Reshaping a minibinder against a thioredoxin-like protein

Our target was a thioredoxin-like fold protein from Photobacterium: MIKKKITATLFASMFLFPCLSVNAESGGNTHSILQTTKSTALQQVLTSFGDIAIKIPADDKETNSIVMLYDNQCKYCNEFLMNIPTLTSNGITVYVMPFLNHGVYTPESKSMYLAWSTSKPLTSLLSKQFPSQPDPKIAERIFEFTKYAQNQLNVTKTPYLLLENGEFIDGLVSPYNLITYLKSAS

We began with this 66-residue binder: SLLTDEERRAFRQFLREAFGADVSDDDDSRYRRRWRDADRLDPRDLLRDMQREQDRRNGRGPDDDD

The two are predicted to dock like this:
């Protein structure tokens, strides 16, 4: 039911026109479900999975928010994290969601389960300080979100950004281009 | 839950095998308590410190107001 427009382009496509990506006209595909008064994917994720979201608030007055799907095994995800202070100093709140792009049953996923089982998951990851055991309920929520993002949002790569206008950005984007886009699209 | 009963069961088995784990269903996460007392850093402050350090390595002038 909650179908998202999927306008995935390579970062090298560089034009942040999710609605105008290579698949927008080639298939004659219209958005199969018109999102008139319904919540956006950003709102749905925060409503259904906000318990495992990490909120990094804007420094002062929030003007925009984004959801960022994060996997610590992705170099580009870690590059995006380094840009978050630039975003928050420009009024952008970032919600970081754990998304296990390498799979939920893999050795690569272990540090994500451990870090999210702490009160400050990004601090745990960035300092490389982990508990010895995960909270199994938190780990299940991460699996649920990964399955939701794969099945309902068709996410295949990280970083992946959900925007307040219901669009998404698939891939790493410069912080200043992102700020400009968010300010113009709001 | 978006997980089937079989997915939940298989996943709990994975956690037990991967961590040697006490993955009891009634556990309310004493692991979070152990970390909570030691982990007082705001991730925004930590990221800001890391960004300042990256700027120093790239030859930009230091800014330590935040």
């Amino acid at each position: 039911m909650i179908k998202k427009k999927i306008t995935a382009t390579l970062f090298a496509s560089m034009f942040l026109f999710p609605c105008l990506s290579v698949n927008a006209e080639s298939g004659g595909n219209t958005h199969s479900i018109l999102q008139t008064t319904k919540s956006t994917a950003l709102q749905q994720v925060l409503t259904s999975f906000g318990d495992i979201a990490i909120k990094i608030p804007a420094d002062d007055k929030e003007t925009n928010s984004i959801v960022m799907l994060y996997d610590n095994q992705c170099k580009y995800c870690n590059e995006f994290l380094m840009n978050i202070p630039t975003l928050t100093s420009n009024g952008i709140t970032v919600y970081v969601m754990p998304f296990l792009n390498h799979g939920v049953y893999t050795p690569e996923s272990k540090s994500m389960y451990l870090a999210w089982s702490t009160s400050k998951p990004l601090t745990s990851l960035l300092s490389k300080q982990f508990p010895s055991q995960p909270d199994p309920k938190i780990a299940e929520r991460i699996f649920e979100f990964t399955k939701y993002a794969q099945n309902q949002l068709n996410v295949t790569k990280t970083p992946y950004l959900l925007l307040e206008n219901g669009e998404f950005i698939d891939g790493l984007v410069s912080p200043y281009n992102l700020i400009t886009y968010l300010k113009s699209a709001s | 839950s978006l997980l089937t009963d079989e997915e939940r069961r298989a996943f709990r088995q994975f956690l037990r095998e991967a961590f040697g784990a006490d993955v009891s269903d009634d556990d309310d996460s004493r692991y979070r308590r152990r970390w909570r007392d030691a982990d007082r850093l705001d991730p925004r402050d930590l990221l800001r410190d890391m960004q300042r350090e990256q700027d120093r390595r790239n030859g930009r002038g230091p800014d330590d107001d935040d």

The site had two main patches. The binder's opening loop and first helix lay against the target's Tyr113, Phe143, Glu140, Glu144 and Lys147. Its second helix covered the target's Met82, Pro85 and Leu126, beside Asp59.

All structures here were predicted, and every verdict on binding was computed from their interfaces rather than measured. Each variant was compared with the template, the best design up to that point.

We started with Ala21 to Ile and Arg40 to Gly. Predicted binding after these replacements was stronger. In the binder's long loop, alanine had made no steady contact, whereas isoleucine reached the target's Gln133, Pro134 and Pro136. Its branched hydrocarbon plausibly suited those proline rings, though the pose also shifted. Position 40 remained marginal, and this variant became the template.

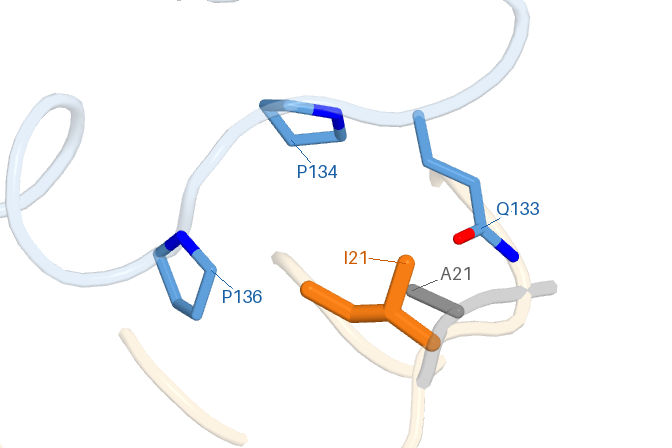
Ala21 to Ile near the target's Gln133, Pro134 and Pro136, with the old side chain gray, the new one orange and target residues blue. Dashes in these pictures mark polar contacts in a single prediction; the text follows the consensus of the predictions, so the two can differ.

Following Phe14 to Met and Arg34 to Met, the target was predicted to be bound less well than by the template. Met14, in the first helix, still touched the target's Tyr105 and Tyr113, but a flexible chain may have fitted them less snugly than a ring. Position 34 made no steady contact either way.

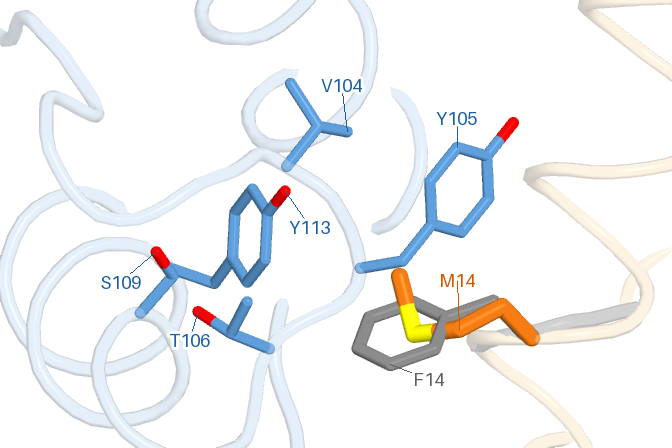
Phe14 to Met beside the target's Tyr105 and Tyr113.

When we put Leu41 to Glu and Pro43 to Ala into the second helix, computed affinity rose. Leu41 had only grazed the target's Lys120, while glutamate rested against its Pro57. Position 43 traded the target's Ile56 for Leu122, and removing proline may have eased the helix into place. Both replacements entered the template.

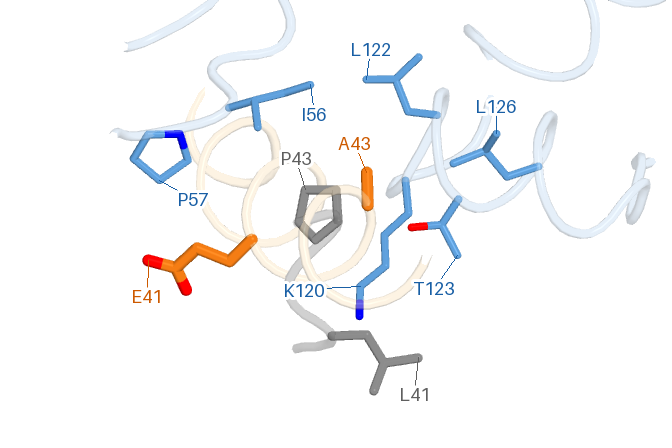
Leu41 to Glu and Pro43 to Ala near the target's Ile56, Pro57 and Leu122.

Carrying Leu46 to Val and Leu47 to Phe, the binder was impaired in modelled binding. Val46 kept the target's Leu126 and added Thr123. Phe47 gave up the target's Leu81 and Met82 for Ile84 and Leu122, suggesting that a rigid ring sat differently in this hydrophobic patch.

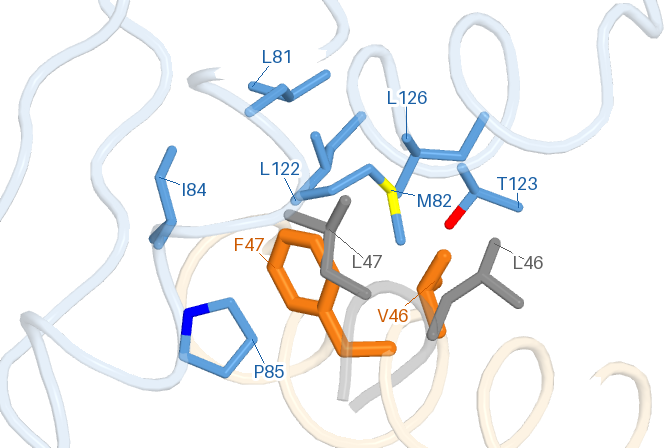
Leu46 to Val and Leu47 to Phe among the target's Leu81, Met82, Pro85 and Leu126.

Leu3 to Phe with Asp28 to Pro was predicted to be a major setback. Phenylalanine kept leucine's partners, the target's Phe143 and Glu144, but the binder's Ser1 and Leu2 lost hydrogen bonds to Glu144 and Lys147. The larger ring may have dislodged the opening loop. Position 28 lost only a glancing contact.

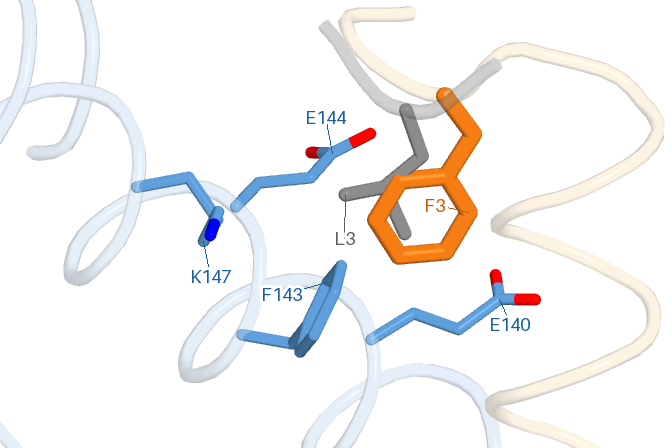
Leu3 to Phe beside the target's Phe143 and Glu144.

Computed binding after Asp25 to Gln, Arg33 to Ser and Arg44 to Tyr was weaker. Arg44, in the second helix, had formed a salt bridge with the target's Asp59 and hydrogen bonds to the neighboring backbone. Tyrosine bonded to the backbone of the target's Lys55 but could not supply the charge. Ser33 loosened contact with the target's Asp51, and position 25 remained uninvolved.

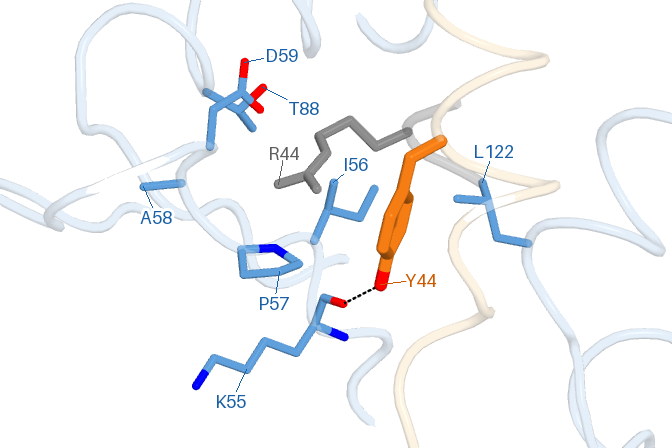
Arg44 to Tyr near the target's Lys55, Pro57 and Asp59.

With Tyr31 to Trp and Ala43 to Pro, we expected from the model a far poorer hold on the target. Tyr31, in the long loop, had lain against the target's Asp51, Ile52 and Ile138 and bonded to Asp51's backbone. Tryptophan, bulkier and lacking the hydroxyl, found no steady partner. Pro43 went back from the target's Leu122 to Ile56, so either replacement could have hurt.

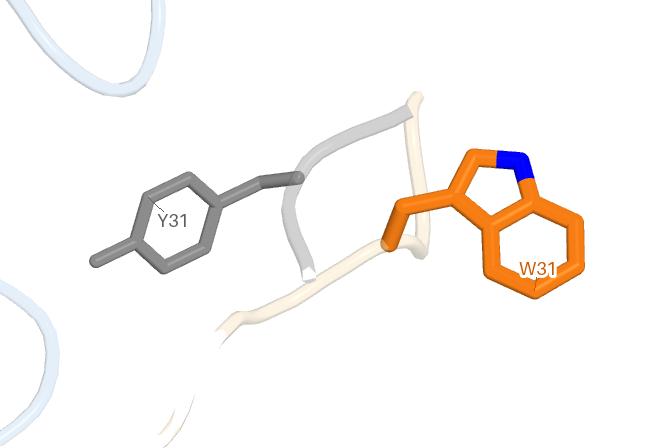
Tyr31 to Trp, with the old binder laid onto the new pose and no target residue close enough to draw.

When Leu3 to Gly and Arg33 to Asn went in, predicted affinity fell sharply. Glycine had no side chain to cover the target's Phe143 and Glu144, and hydrogen bonds from the binder's Ser1 and Leu2 disappeared. Asn33 still met the target's Asp51, so position 3 was the likelier cause.

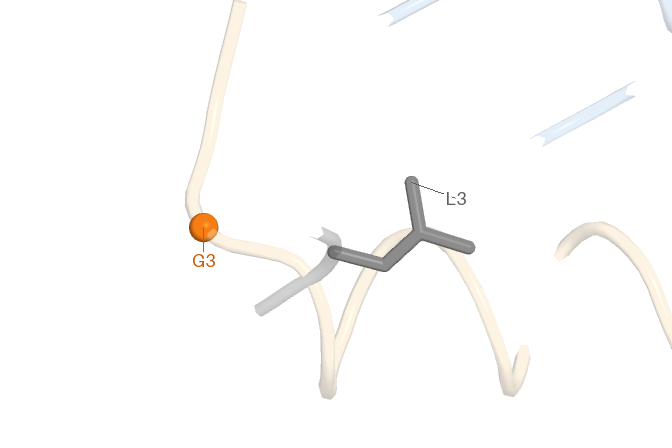
Leu3 to Gly, with the old binder laid onto the new pose and no target residue within drawing range.

Bearing Arg12 to Tyr and Arg48 to Glu, the binder did worse than the template in computed binding. Tyr12 exchanged a salt bridge with the target's Glu140 for a hydrogen bond and some packing. Glu48 put a negative charge beside the target's Asp59, where arginine had paired with it. Both acidic sites seemed to prefer a positive partner.

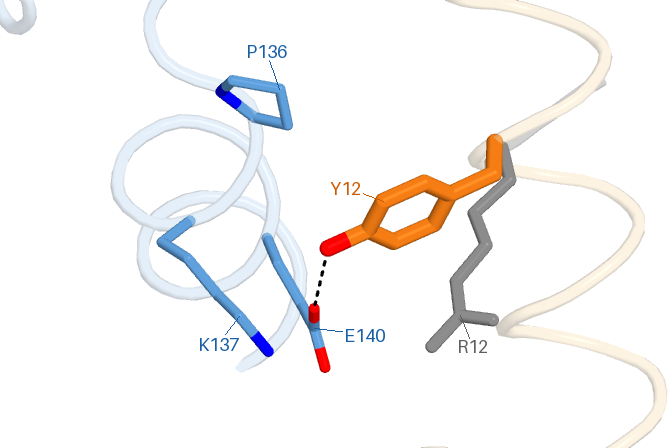
Arg12 to Tyr near the target's Pro136 and Glu140.

Ala18 to Asp with Phe19 to Met was likely a step back, by the prediction. At the end of the first helix, Asp18 kept a backbone hydrogen bond to the target's Lys110 but stopped packing against it, and formed no salt bridge. Met19 lost the target's Leu114, perhaps filling less space than the ring had.

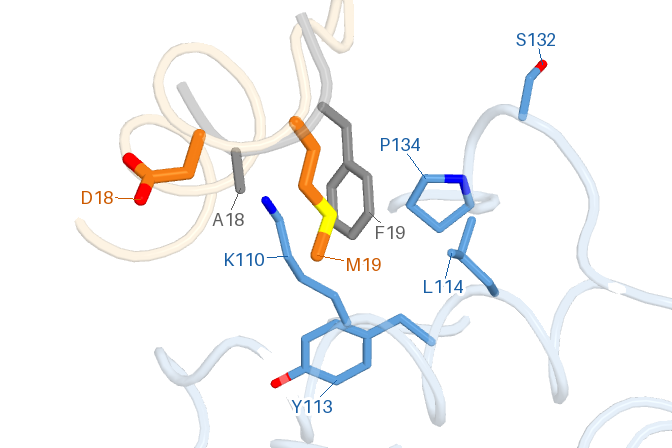
Ala18 to Asp and Phe19 to Met near the target's Lys110, Tyr113 and Leu114.

Modelled binding after Leu3 to Met and Phe14 to Tyr was weaker. Tyr14 gained a hydrogen bond to the backbone of the target's Thr106. Met3 kept leucine's partners and added the target's Glu140, yet the binder's Leu2 lost its bond to Lys147. That loss may have outweighed the gains.

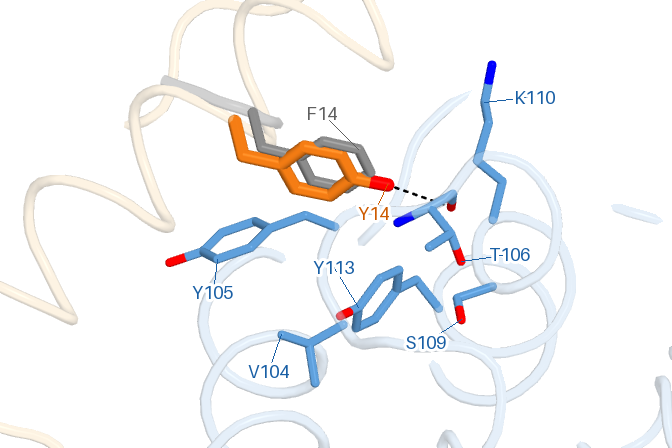
Phe14 to Tyr among the target's Tyr105, Thr106 and Tyr113.

Following Leu3 to Tyr and Trp35 to Ile, the target was predicted to be bound far less well. Tyr3 hydrogen-bonded to the target's Glu144, while the binder's Ser1 and Leu2 lost contacts there. In the long loop, Trp35 had covered the target's Ile54, Ser119 and Pro121. The smaller isoleucine ended up elsewhere, near Ala53 and Tyr95, suggesting a lost anchor.

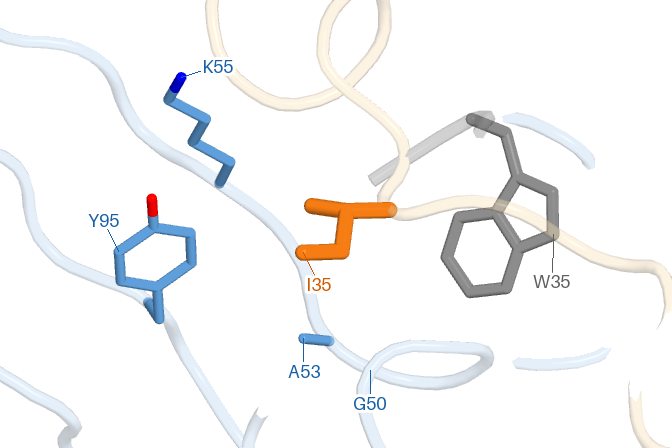
Trp35 to Ile near the target's Gly50, Ala53, Lys55 and Tyr95, with the old binder laid onto the new pose.

When we introduced Thr4 to Val and Arg44 to Leu, computed affinity dropped steeply. The complex could not be placed reliably, so there were no new contacts to trust. Thr4 had merely brushed the target's Lys147, making the loss of Arg44's charge and hydrogen bonds the more plausible cause.

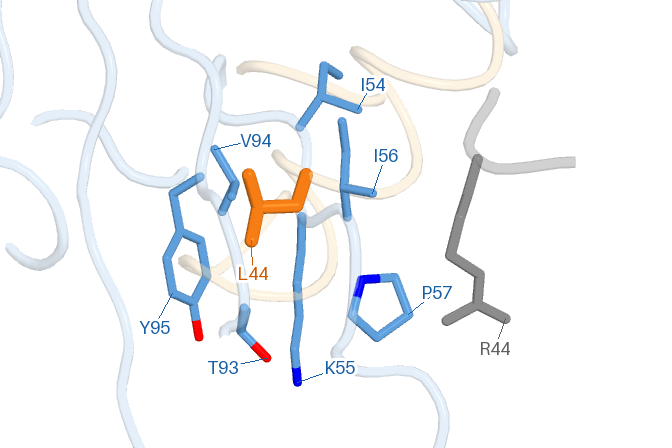
Arg44 to Leu near the target's Ile56 and Pro57, with the variant laid onto the earlier design's pose.

Carrying Glu7 to Arg and Gly40 to Leu, the binder was badly impaired in predicted binding. Glu7, in the first helix, had formed a salt bridge with the target's Lys147. Arginine reversed that charge and hardly reached the surface. Leu40 added packing against the target's Ile56 and Pro57, apparently without compensating.

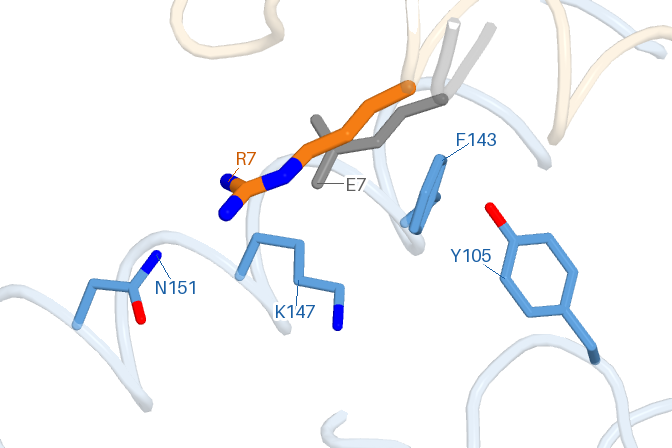
Glu7 to Arg near the target's Phe143 and Lys147.

Glu7 to Phe, Phe11 to Trp and Gln54 to Met together were computed to be a large setback. Phe7 touched the target's Phe143 but gave up the salt bridge, and the binder's Leu2 lost contacts nearby. Trp11 and Met54 kept their predecessors' partners, so the missing acid was the clearest suspect, though tryptophan's bulk could have contributed.

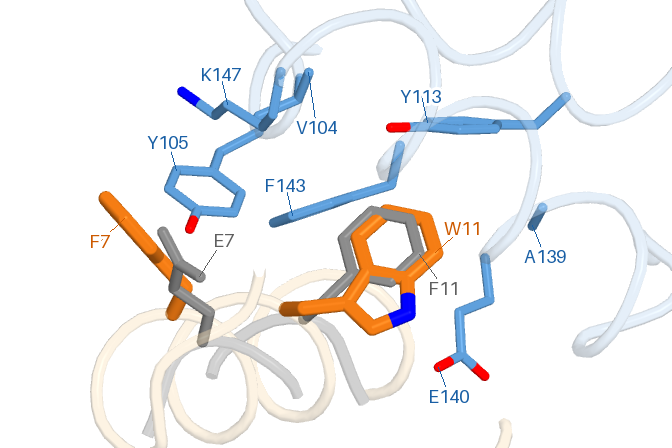
Glu7 to Phe and Phe11 to Trp among the target's Tyr105, Tyr113, Phe143 and Lys147.

Predicted binding after Leu3 to Gln and Leu15 to Lys was much weaker. Gln3 left the target's Phe143 and Glu144 for Lys147. Leu15 had nestled against the target's Pro136 and Ala139, whereas lysine scarcely made contact. Polar groups probably suited neither of these greasy spots.

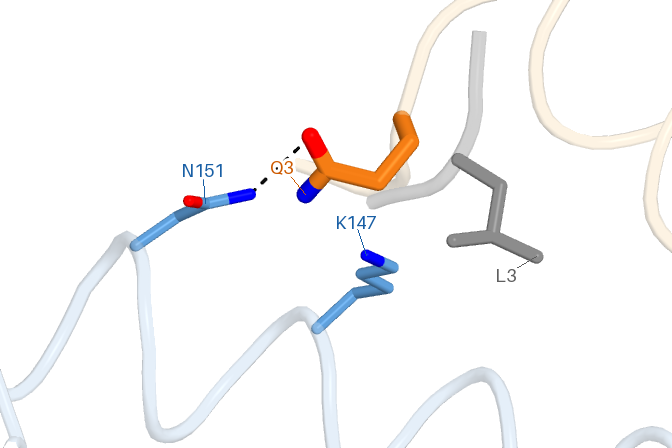
Leu3 to Gln near the target's Lys147 and Asn151, with the old binder laid onto the new pose.

With Ser1 to Asp and Leu47 to Arg, the modelled hold on the target was poorer than the template's. Asp1 lost serine's hydrogen bond to the target's Glu144, perhaps through like-charge repulsion. Arg47 kept the target's Pro85 but abandoned Leu81, Met82 and Leu126, and the pose shifted, as might happen with a charge on a hydrophobic patch.

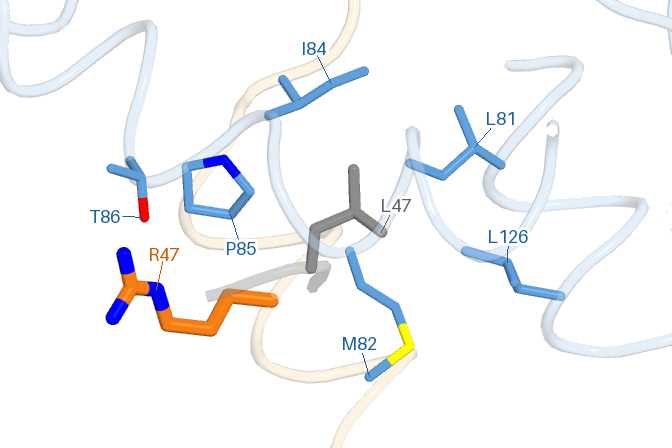
Leu47 to Arg near the target's Leu81, Met82, Pro85 and Leu126.

When we put in Asp5 to Pro, Phe14 to Tyr and Arg36 to Asp, predicted affinity rose. Position 36, previously without a steady partner, now lay against the target's Ser119 and Lys120 and bonded backbone to backbone with Ser119. Tyr14 again bonded to the target's Thr106, while Pro5 stayed off the interface. Since Tyr14 had also appeared in a weaker variant, its own contribution remained uncertain. All three replacements were kept.

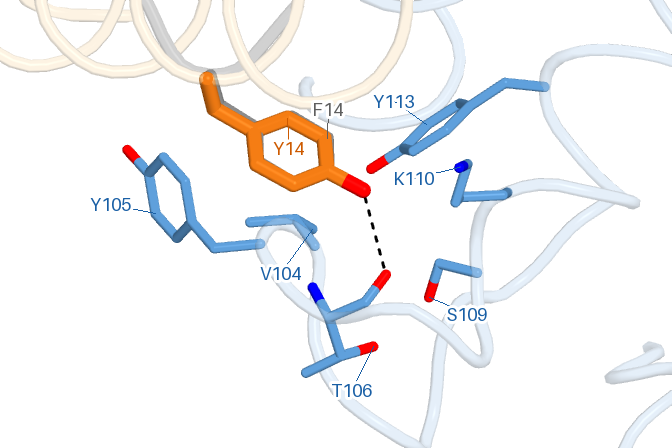
Phe14 to Tyr beside the target's Tyr105 and Thr106.

That variant was the best overall, with a confidently modelled interface and far better predicted binding than the start: SLLTPEERRAFRQYLREAFGIDVSDDDDSRYRRRWDDADGEDARDLLRDMQREQDRRNGRGPDDDD

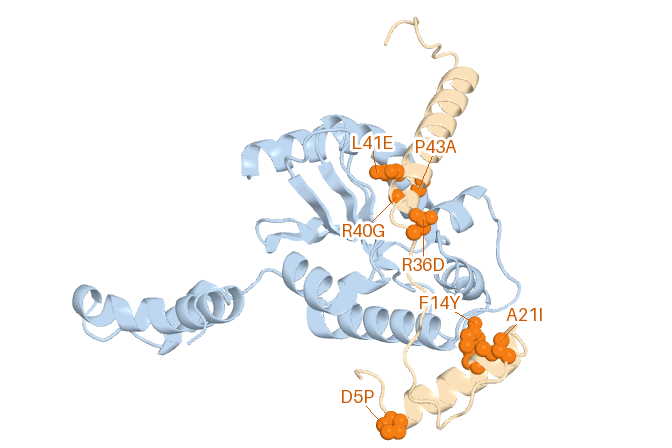
The final complex, with the target pale blue, the binder pale orange and side chains that differ from the start as orange spheres.

So what did this target want? Replacements always came in groups, so each preference is an inference. The predictions favored leucine at binder positions 3, 15 and 47, against the target's Phe143, Pro136 and Met82 patches respectively. They favored aromatic rings at 11, 14 and 19 around the target's Tyr105 and Tyr113, and a long loop held by Ile21, Tyr31, Trp35 and Asp36.

They also favored matched charges: the binder's Glu7 facing the target's Lys147, Arg12 facing Glu140, and Arg44 and Arg48 facing Asp59. They argued against breaking those pairs, putting proline at 43, or putting polar groups on the hydrophobic patches. Above all, they favored leaving Leu3 and the opening loop's hydrogen bonds intact, since every variant that altered that leucine was predicted to bind worse.